# Editing an antibody Fv against a DUF1844 domain-containing protein

The starting design was an antibody Fv with this sequence: VH: QVQLVQSGAEVKKPGSSVKVSCKASGGSFRDSTFSWVRQAPGQGLEWMGWILVIISITNYAQKFQGRVIITADESSNTAYMELNSLKSEDTAVYYCAKTEESVLLAVVGYGDEDNEIWGQGTMVTVSS VL: DIVLTQTPLSLPVSLGDQASISCRSSQSLVDGYIISQLHWYLQKPGQSPKLLIYKISNRASGVPDRFSGSGSGTDFTLKISRVEAEDLGVYFCSQKYGYAGVTFGAGTKLELK

It sat against a largely helical surface of its target, a DUF1844 domain-containing protein from unclassified Planctomycetota: MPQANFALFLSGLATEALIYLGEVENPLTKKKEKNLQRAKYSIDLLNIIEEKTKGNLSDQEKALLEQLLYDLRMRFVKASEK

Predicted starting complex, target first:
């Protein structure tokens, strides 16, 4: 088990979002599935983390979170259009 | 065509440091992760760490924490690995490897590994 | 840390033989929030490692279809249906565990009898 850190914590939530966007295989079912409600919920959790950690992140941690949210929002929009 | 060219072989004394360079040509340096992997003579592969270039985030193997520094210079398209406090056990070939991927996919570990490329290796010999 | 155990460590073959290499992980490579990815590399004498199989069973570009990967859970296998001279070298399995890091097996040397 790797040592817990903020980047690893964020990677778990980002993975969950990707699973529900249908881009990553669900490890329990072994299938790609799309559930936009759950994807939105995972992205909303990251939004809450961004707000609650404001002013309390290193420059690298802040940049990571911003990049993750930007990419996930773009993928959510694309998935919603079809 | 994407290539990684590493700096030349080095002979070092115990207690000193080495900094190996890995120059990329082709592809997108900024949209890449660089890994450093070493191989002692007659031994297997040992991952040392990586850098996600666009945001300069690094992660190091616990064994090397505190001794290794991985950096990237976008102006020269070059990644670096510096290993400090060298011991004879650090004698190895040091490889860099690059994967072009987004921050999101790199962090979750679901990137496209099929674009991964390796440098030629740099022999570092540590002896008195 | 995850330990990858490869067997055998040395595999002598004749050209044209079928070869099979096992990689066993000390922990399941599936974790709910962290994706583990198993890969295979070939290192020919005097060369850098090269990706051969990624994500258990996908052949890298330019890899002949005589190479196949399979497995799940903790047990993974690389097979070569008909060994050619260019296939000789050391095979490593590798596990990438999300952002946390990479582990390699000790290697299996495929060599002529």
């Amino acid at each position: 088990m790797p040592q817990a850190n903020f980047a690893l914590f964020l990677s778990g939530l980002a993975t969950e979002a990707l699973i529900y966007l249908g881009e990553v295989e669900n490890p329990l079912t072994k299938k790609k599935e799309k559930n936009l409600q759950r994807a939105k919920y995972s992205i909303d959790l990251l939004n809450i983390i961004e707000e609650k950690t404001k002013g309390n992140l290193s420059d690298q941690e802040k940049a990571l979170l911003e990049q993750l949210l930007y990419d996930l929002r773009m993928r959510f929009v694309k998935a919603s259009e079809k | 065509q994407v290539q990684l060219v590493q700096s030349g072989a080095e002979v070092k004394k115990p207690g000193s440091s080495v900094k190996v360079s890995c120059k990329a040509s082709g592809g997108s340096f900024r949209d890449s992760t660089f890994s450093w992997v070493r191989q002692a003579p007659g031994q297997g592969l040992e991952w040392m760490g990586w850098i996600l270039v666009i945001i300069s985030i690094t992660n190091y193997a616990q064994k090397f924490q505190g001794r290794v520094i991985i950096t990237a210079d976008e102006s020269s398209n070059t990644a670096y690995m510096e290993l400090n406090s060298l011991k004879s056990e650090d004698t190895a070939v040091y490889y860099c490897a690059k994967t072009e991927e987004s921050v999101l996919l790199a962090v979750v570990g679901y990137g496209d590994e099929d674009n991964e490329i390796w440098g030629q290796g740099t022999m570092v010999t540590v002896s008195s | 840390d995850i330990v990858l155990t490869q067997t055998p460590l040395s595999l002598p073959v004749s050209l044209g033989d079928q070869a099979s290499i096992s990689c066993r992980s000390s922990q399941s490579l599936v974790d709910g929030y962290i994706i583990s990815q198993l890969h295979w590399y070939l290192q020919k004498p005097g060369q850098s490692p090269k990706l051969l199989i990624y994500k258990i069973s996908n052949r890298a570009s330019g890899v002949p279809d005589r190479f196949s990967g399979s497995g799940s859970g903790t047990d993974f296998t690389l097979k070569i249906s008909r060994v050619e001279a260019e296939d000789l070298g050391v095979y490593f399995c590798s596990q990438k565990y999300g952002y946390a890091g990479v582990t390699f097996g000790a290697g299996t040397k495929l060599e002529l009898k």

Numbering is sequential along each chain, and binder residues are labelled heavy or light. Heavy CDR-H3 lay across the target helices bearing L18 and L68, with CDR-H2 beside target Q60 and L64. The light loops reached target P2, T15 and P27. All structures and effects on binding were computed with a model, not measured.

## Light Y to F at position 33

Light Y33, which rested on target G12, became F. The edit was predicted to be tolerated, and the starting design remained the incumbent, or best so far. The ring moved to target E16 and I19, suggesting that the hydroxyl was dispensable.

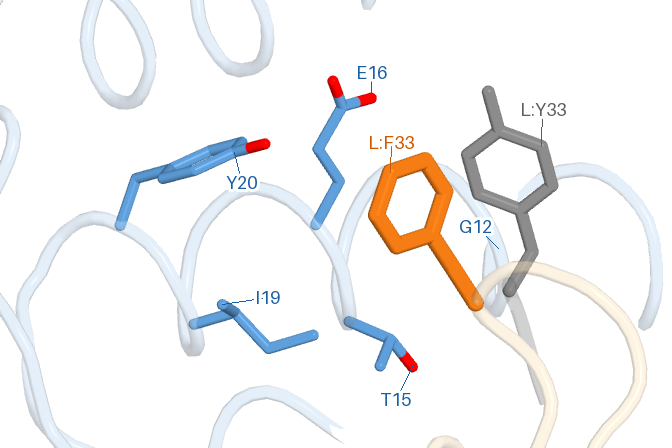
Light Y (gray) to F (orange) at position 33, with target G12, E16 and I19 (blue). The close-ups each come from a single predicted structure, whose polar contacts are dashed; the text follows the consensus of the predictions, so the two can differ.

## Heavy L to W at position 104

Heavy L104, nestled among target L18, L68, D71, L72 and R75, became W. This variant was predicted to weaken binding greatly and was discarded. It could not be placed reliably, perhaps because the indole was too large for the pocket.

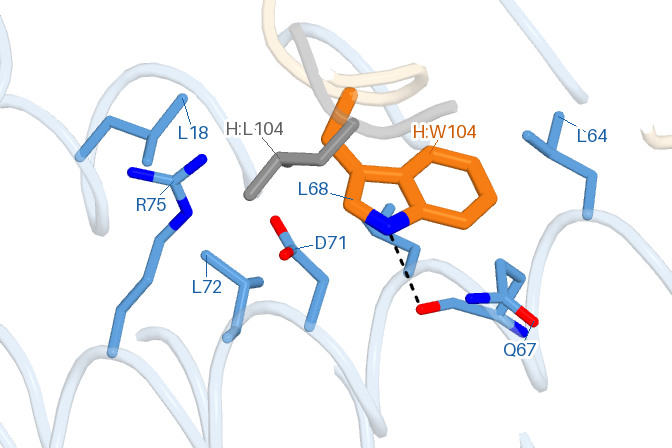
Heavy L to W at position 104, with target L18, L68 and L72.

## Light D to Y at position 31

Light D31, which only grazed target M1, became Y. Predicted to improve binding, the variant became the incumbent. The ring lay against target M1, whose backbone gained a hydrogen bond from light Q27. An aromatic face probably suited methionine better than a carboxylate did.

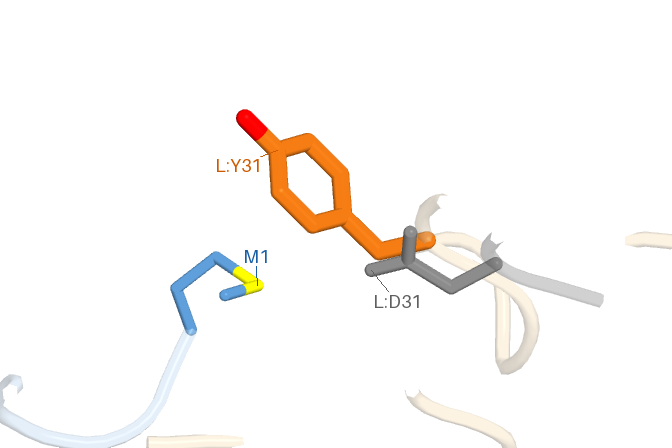
Light D to Y at position 31, with target M1.

## Heavy V to F at position 107

Heavy V107, in contact with target S11, became F. The edit was predicted to impair binding and was dropped. The ring added target A7, L10, L64 and L68, but heavy V108 lost target T15 and L18, suggesting that the bulk displaced its neighbour.

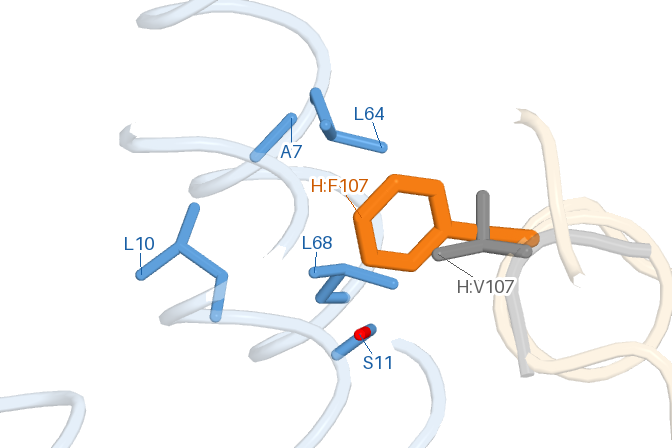
Heavy V to F at position 107, with target S11, L64 and L68.

## Light Y to W at position 33

Light Y33, by now touching target G12, T15, E16 and I19, became W. This was predicted to strengthen binding and was carried forward. Tryptophan kept those partners, reached target Y20 and P27, and hydrogen-bonded to target E16. Its broader ring and NH donor plausibly both helped.

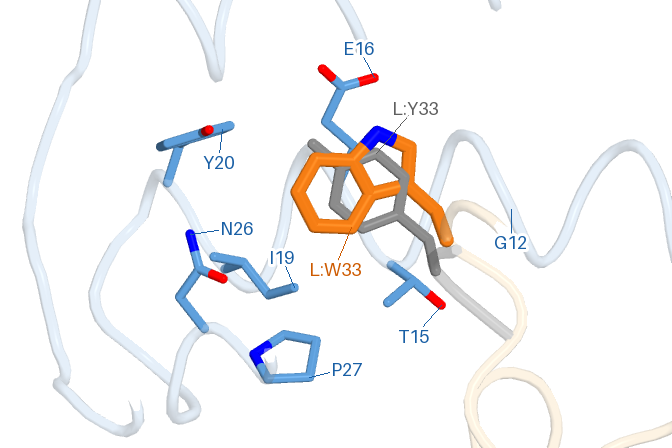
Light Y to W at position 33, with target E16, Y20 and P27.

## Heavy S to R at position 102, V to Y at 103 and V to T at 108

Before these edits, heavy S102 brushed target D71 and R75, heavy V103 met target Q67, and heavy V108 covered target A14 and T15. The combination was predicted to be severely damaging, so the incumbent stood. Heavy R102 found no stable partner, although heavy Y103 added target L68 and D71, and heavy T108 met target T15 and L18. Added polarity near a hydrophobic patch may have been costly, but no edit was isolated.

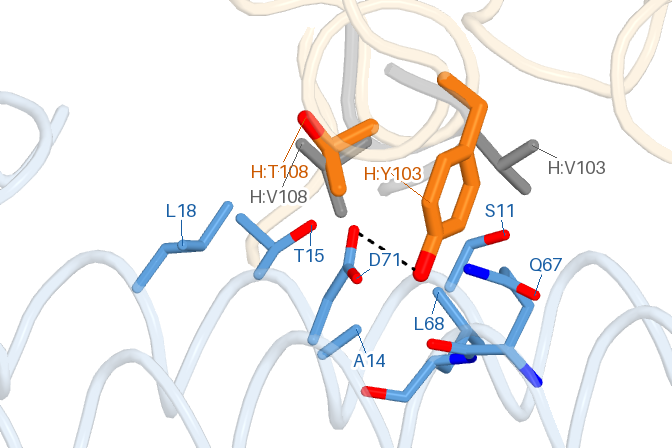
Heavy V to Y at position 103 and V to T at 108, with target T15, L18 and Q67.

## Light I to T at position 34

Light I34, which leaned on target L8, became T. Binding was predicted to weaken, and the edit was set aside. Threonine only skimmed target S11 and G12, probably giving up useful hydrophobic contact in this loop arrangement.

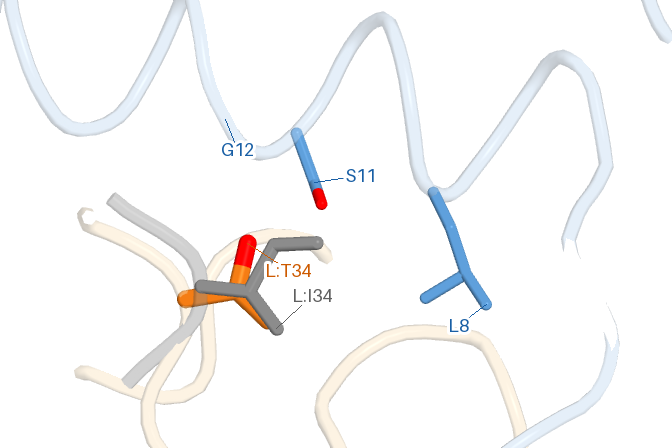
Light I to T at position 34, with target L8, S11 and G12.

## Heavy I to V at position 57

Heavy I57, lying against target Q60 and L64, became V. The edit was predicted to be advantageous and entered the incumbent. Valine retained only target Q60, but hydrogen bonds formed between heavy T58 and target Q60, and between the heavy L104 backbone and target D71. The smaller side chain may have let the loops settle.

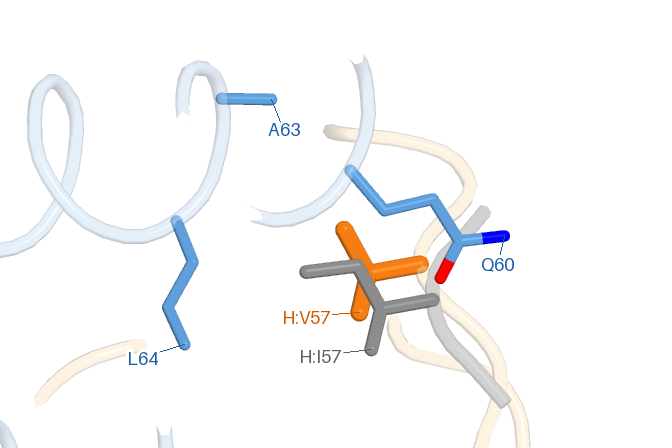
Heavy I to V at position 57, with target Q60 and L64.

## Heavy V to L at position 107

Heavy V107, now against target S11 and L68, became L. The variant was predicted to impair binding and was not kept. Leucine added target L64, but the newly gained hydrogen bonds to target Q60 and D71 disappeared, possibly because its length shifted the loops.

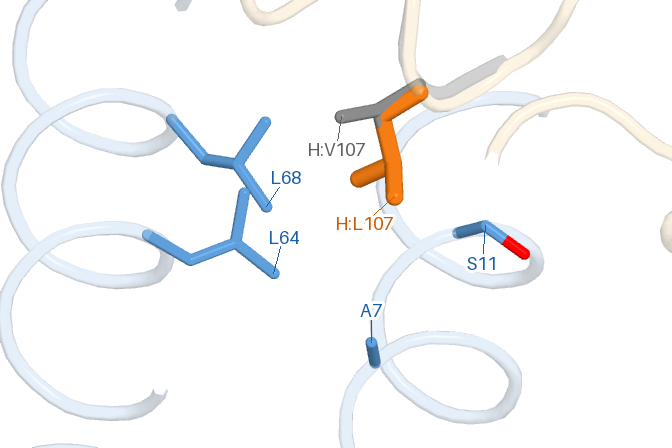
Heavy V to L at position 107, with target S11, L64 and L68.

## Heavy V to F at position 107, in the updated incumbent

Heavy V107, still touching target S11 and L68, again became F. This time the edit was predicted to weaken binding sharply, and valine stayed. The ring reached target A7, L10 and L64, while light W33 lost target Y20. Crowding was plausible, though the contacts did not explain so large an effect.

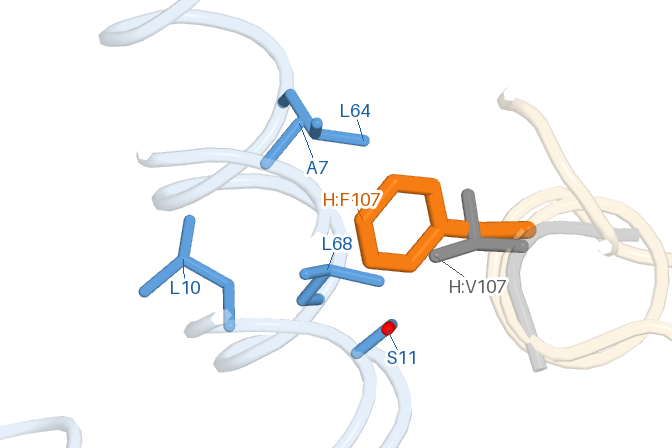
Heavy V to F at position 107, with target A7, L10 and L64.

## Heavy V to M at position 103

Heavy V103, which rested on target Q67, became M. Predicted to be damaging, the edit was dropped. Methionine reached target L68, while heavy L104 lost both that contact and its hydrogen bond to target D71. The neighbours may have competed for space.

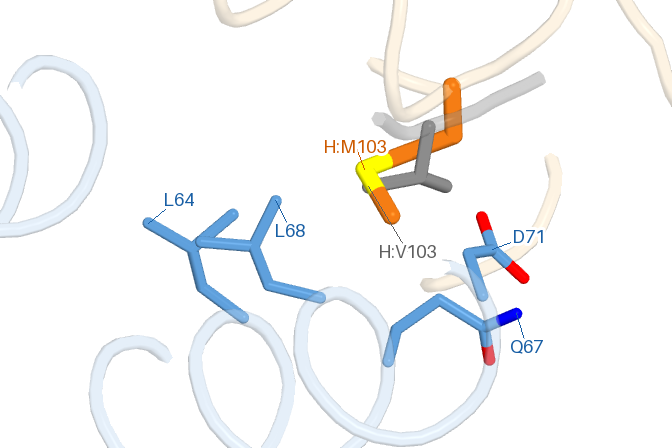
Heavy V to M at position 103, with target Q67, L68 and D71.

## Heavy I to K at position 54, light W to F at 33 and light I to G at 34

Heavy I54 had no consistent partner, light W33 spanned a patch including target G12, E16 and Y20, and light I34 touched target L8. Together, the edits were predicted to improve binding, giving a new incumbent. Light F33 relocated to target M1, P2 and L8, while light G34 grazed target T15 and heavy K54 grazed target Q67. The heavy S56 backbone gained a hydrogen bond to target Q60. Glycine may have freed the ring to replace isoleucine against target L8, but individual contributions were unresolved.

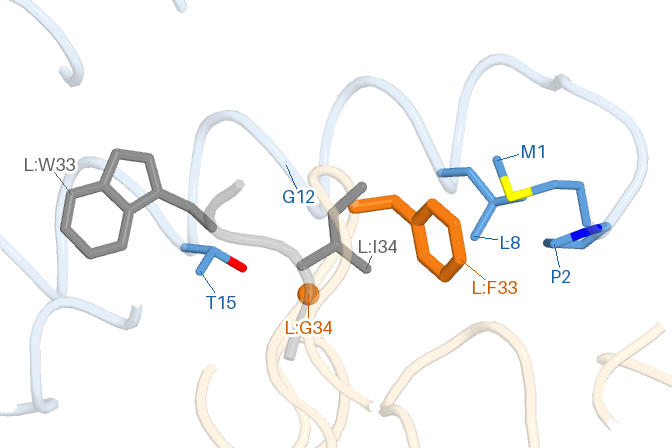
Light W to F at position 33 and I to G at 34, with target M1, P2 and L8 and the old binder overlaid on the new pose.

## Heavy V to L at position 108

Heavy V108, seated on target A14, T15 and L18, became L. This was predicted to weaken binding, and the incumbent was retained. Leucine gained target S11 as heavy V107 lost it, and heavy L104 left target L18, suggesting crowding within the loop.

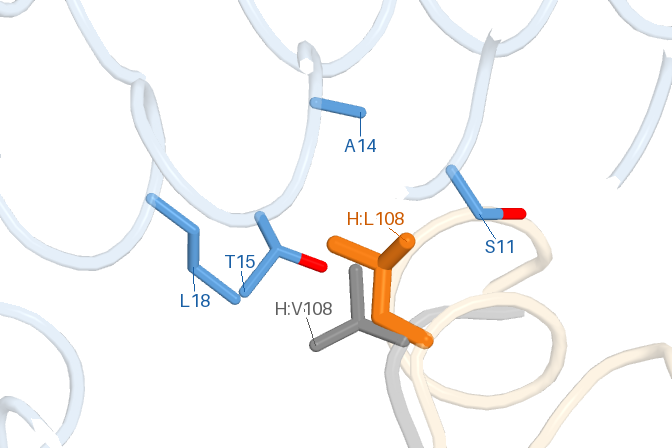
Heavy V to L at position 108, with target S11, A14, T15 and L18.

## Heavy K to L at position 54, V to S at 57 and Y to I at 110

Beforehand, heavy K54 skimmed target Q67, heavy V57 contacted target Q60, and heavy Y110 lay on target V24. The variant was predicted to impair binding and was discarded. Heavy L54 settled against target Q67, but heavy S57 and I110 made only glancing contact. Those losses may have outweighed the gain.

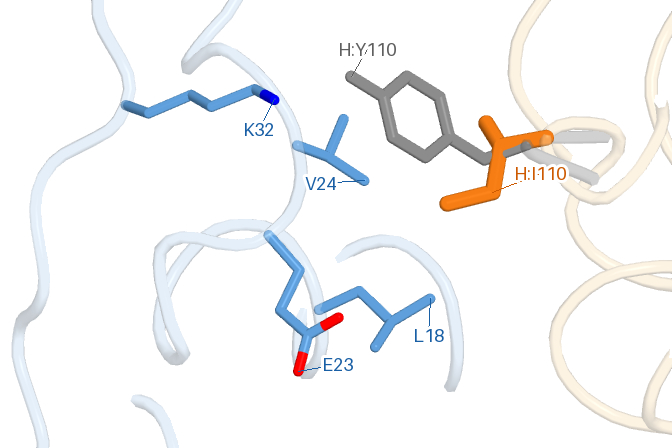
Heavy Y to I at position 110, with target L18, E23 and V24.

## Heavy S to T at position 56

Heavy S56, whose backbone hydrogen-bonded to target Q60, became T. Predicted binding was essentially unchanged, and serine stayed. Threonine merely brushed target Q60, so that bond probably contributed little.

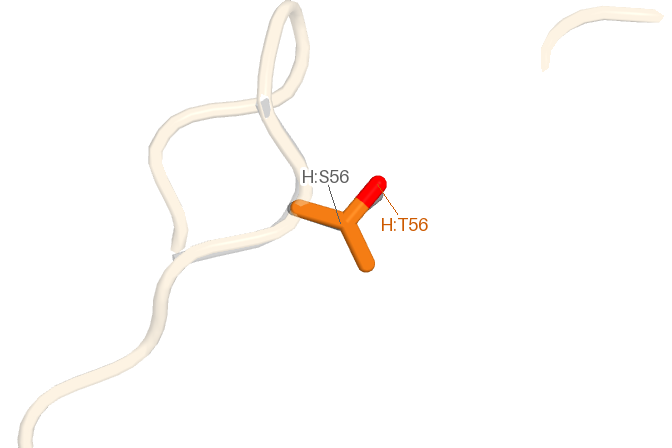
Heavy S to T at position 56, with no target residue close enough to draw.

## Heavy V to I at position 108, light I to P at 35 and light Y to N at 99

Heavy V108 covered target A14, T15 and L18, light I35 met target T15 and V24, and light Y99 touched target A7 and L8. These edits were predicted to be highly damaging and were rejected. Heavy I108 added target S11, but light P35 disengaged, light N99 lost target L8, and light F33 left target M1 and P2. Lost light-chain packing was a likely cause, though no single edit could be blamed.

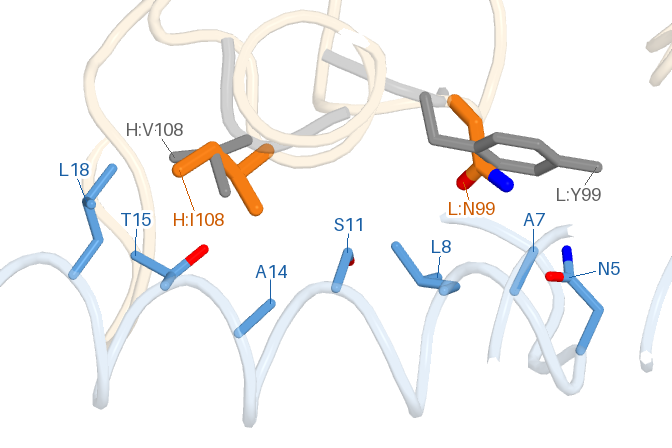
Heavy V to I at position 108 and light Y to N at 99, with target A7, L8 and T15.

## The resulting design

The best design carried heavy K54 and V57 with light Y31, F33 and G34, and was predicted to bind far more strongly than the start: VH: QVQLVQSGAEVKKPGSSVKVSCKASGGSFRDSTFSWVRQAPGQGLEWMGWILVKISVTNYAQKFQGRVIITADESSNTAYMELNSLKSEDTAVYYCAKTEESVLLAVVGYGDEDNEIWGQGTMVTVSS VL: DIVLTQTPLSLPVSLGDQASISCRSSQSLVYGFGISQLHWYLQKPGQSPKLLIYKISNRASGVPDRFSGSGSGTDFTLKISRVEAEDLGVYFCSQKYGYAGVTFGAGTKLELK

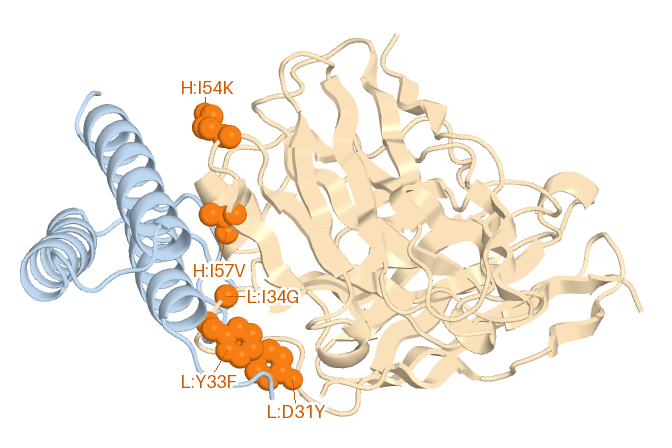
The final complex, with the target pale blue, the binder pale orange and side chains differing from the start as orange spheres.

The predictions favored compact aliphatic side chains against the target helices: leucine at heavy 104, supported by valines at heavy 103, 107 and 108. Valine was also preferred at heavy 57, beside the packing of heavy I55 and the hydrogen bonding of heavy T58 to target Q60.

At the edges, they favored an aromatic at light 31 against target M1. Only aromatics were tried at light 33, where tryptophan suited the patch around target E16 and phenylalanine, alongside light G34, reached the target's N-terminus. Heavy Y110, light I35 and light Y99 appeared worth keeping, although they were edited only in combinations. The clearest thing to avoid was extra bulk at heavy 103, 104, 107 or 108, which was predicted to weaken binding even when the larger side chain touched more of the target.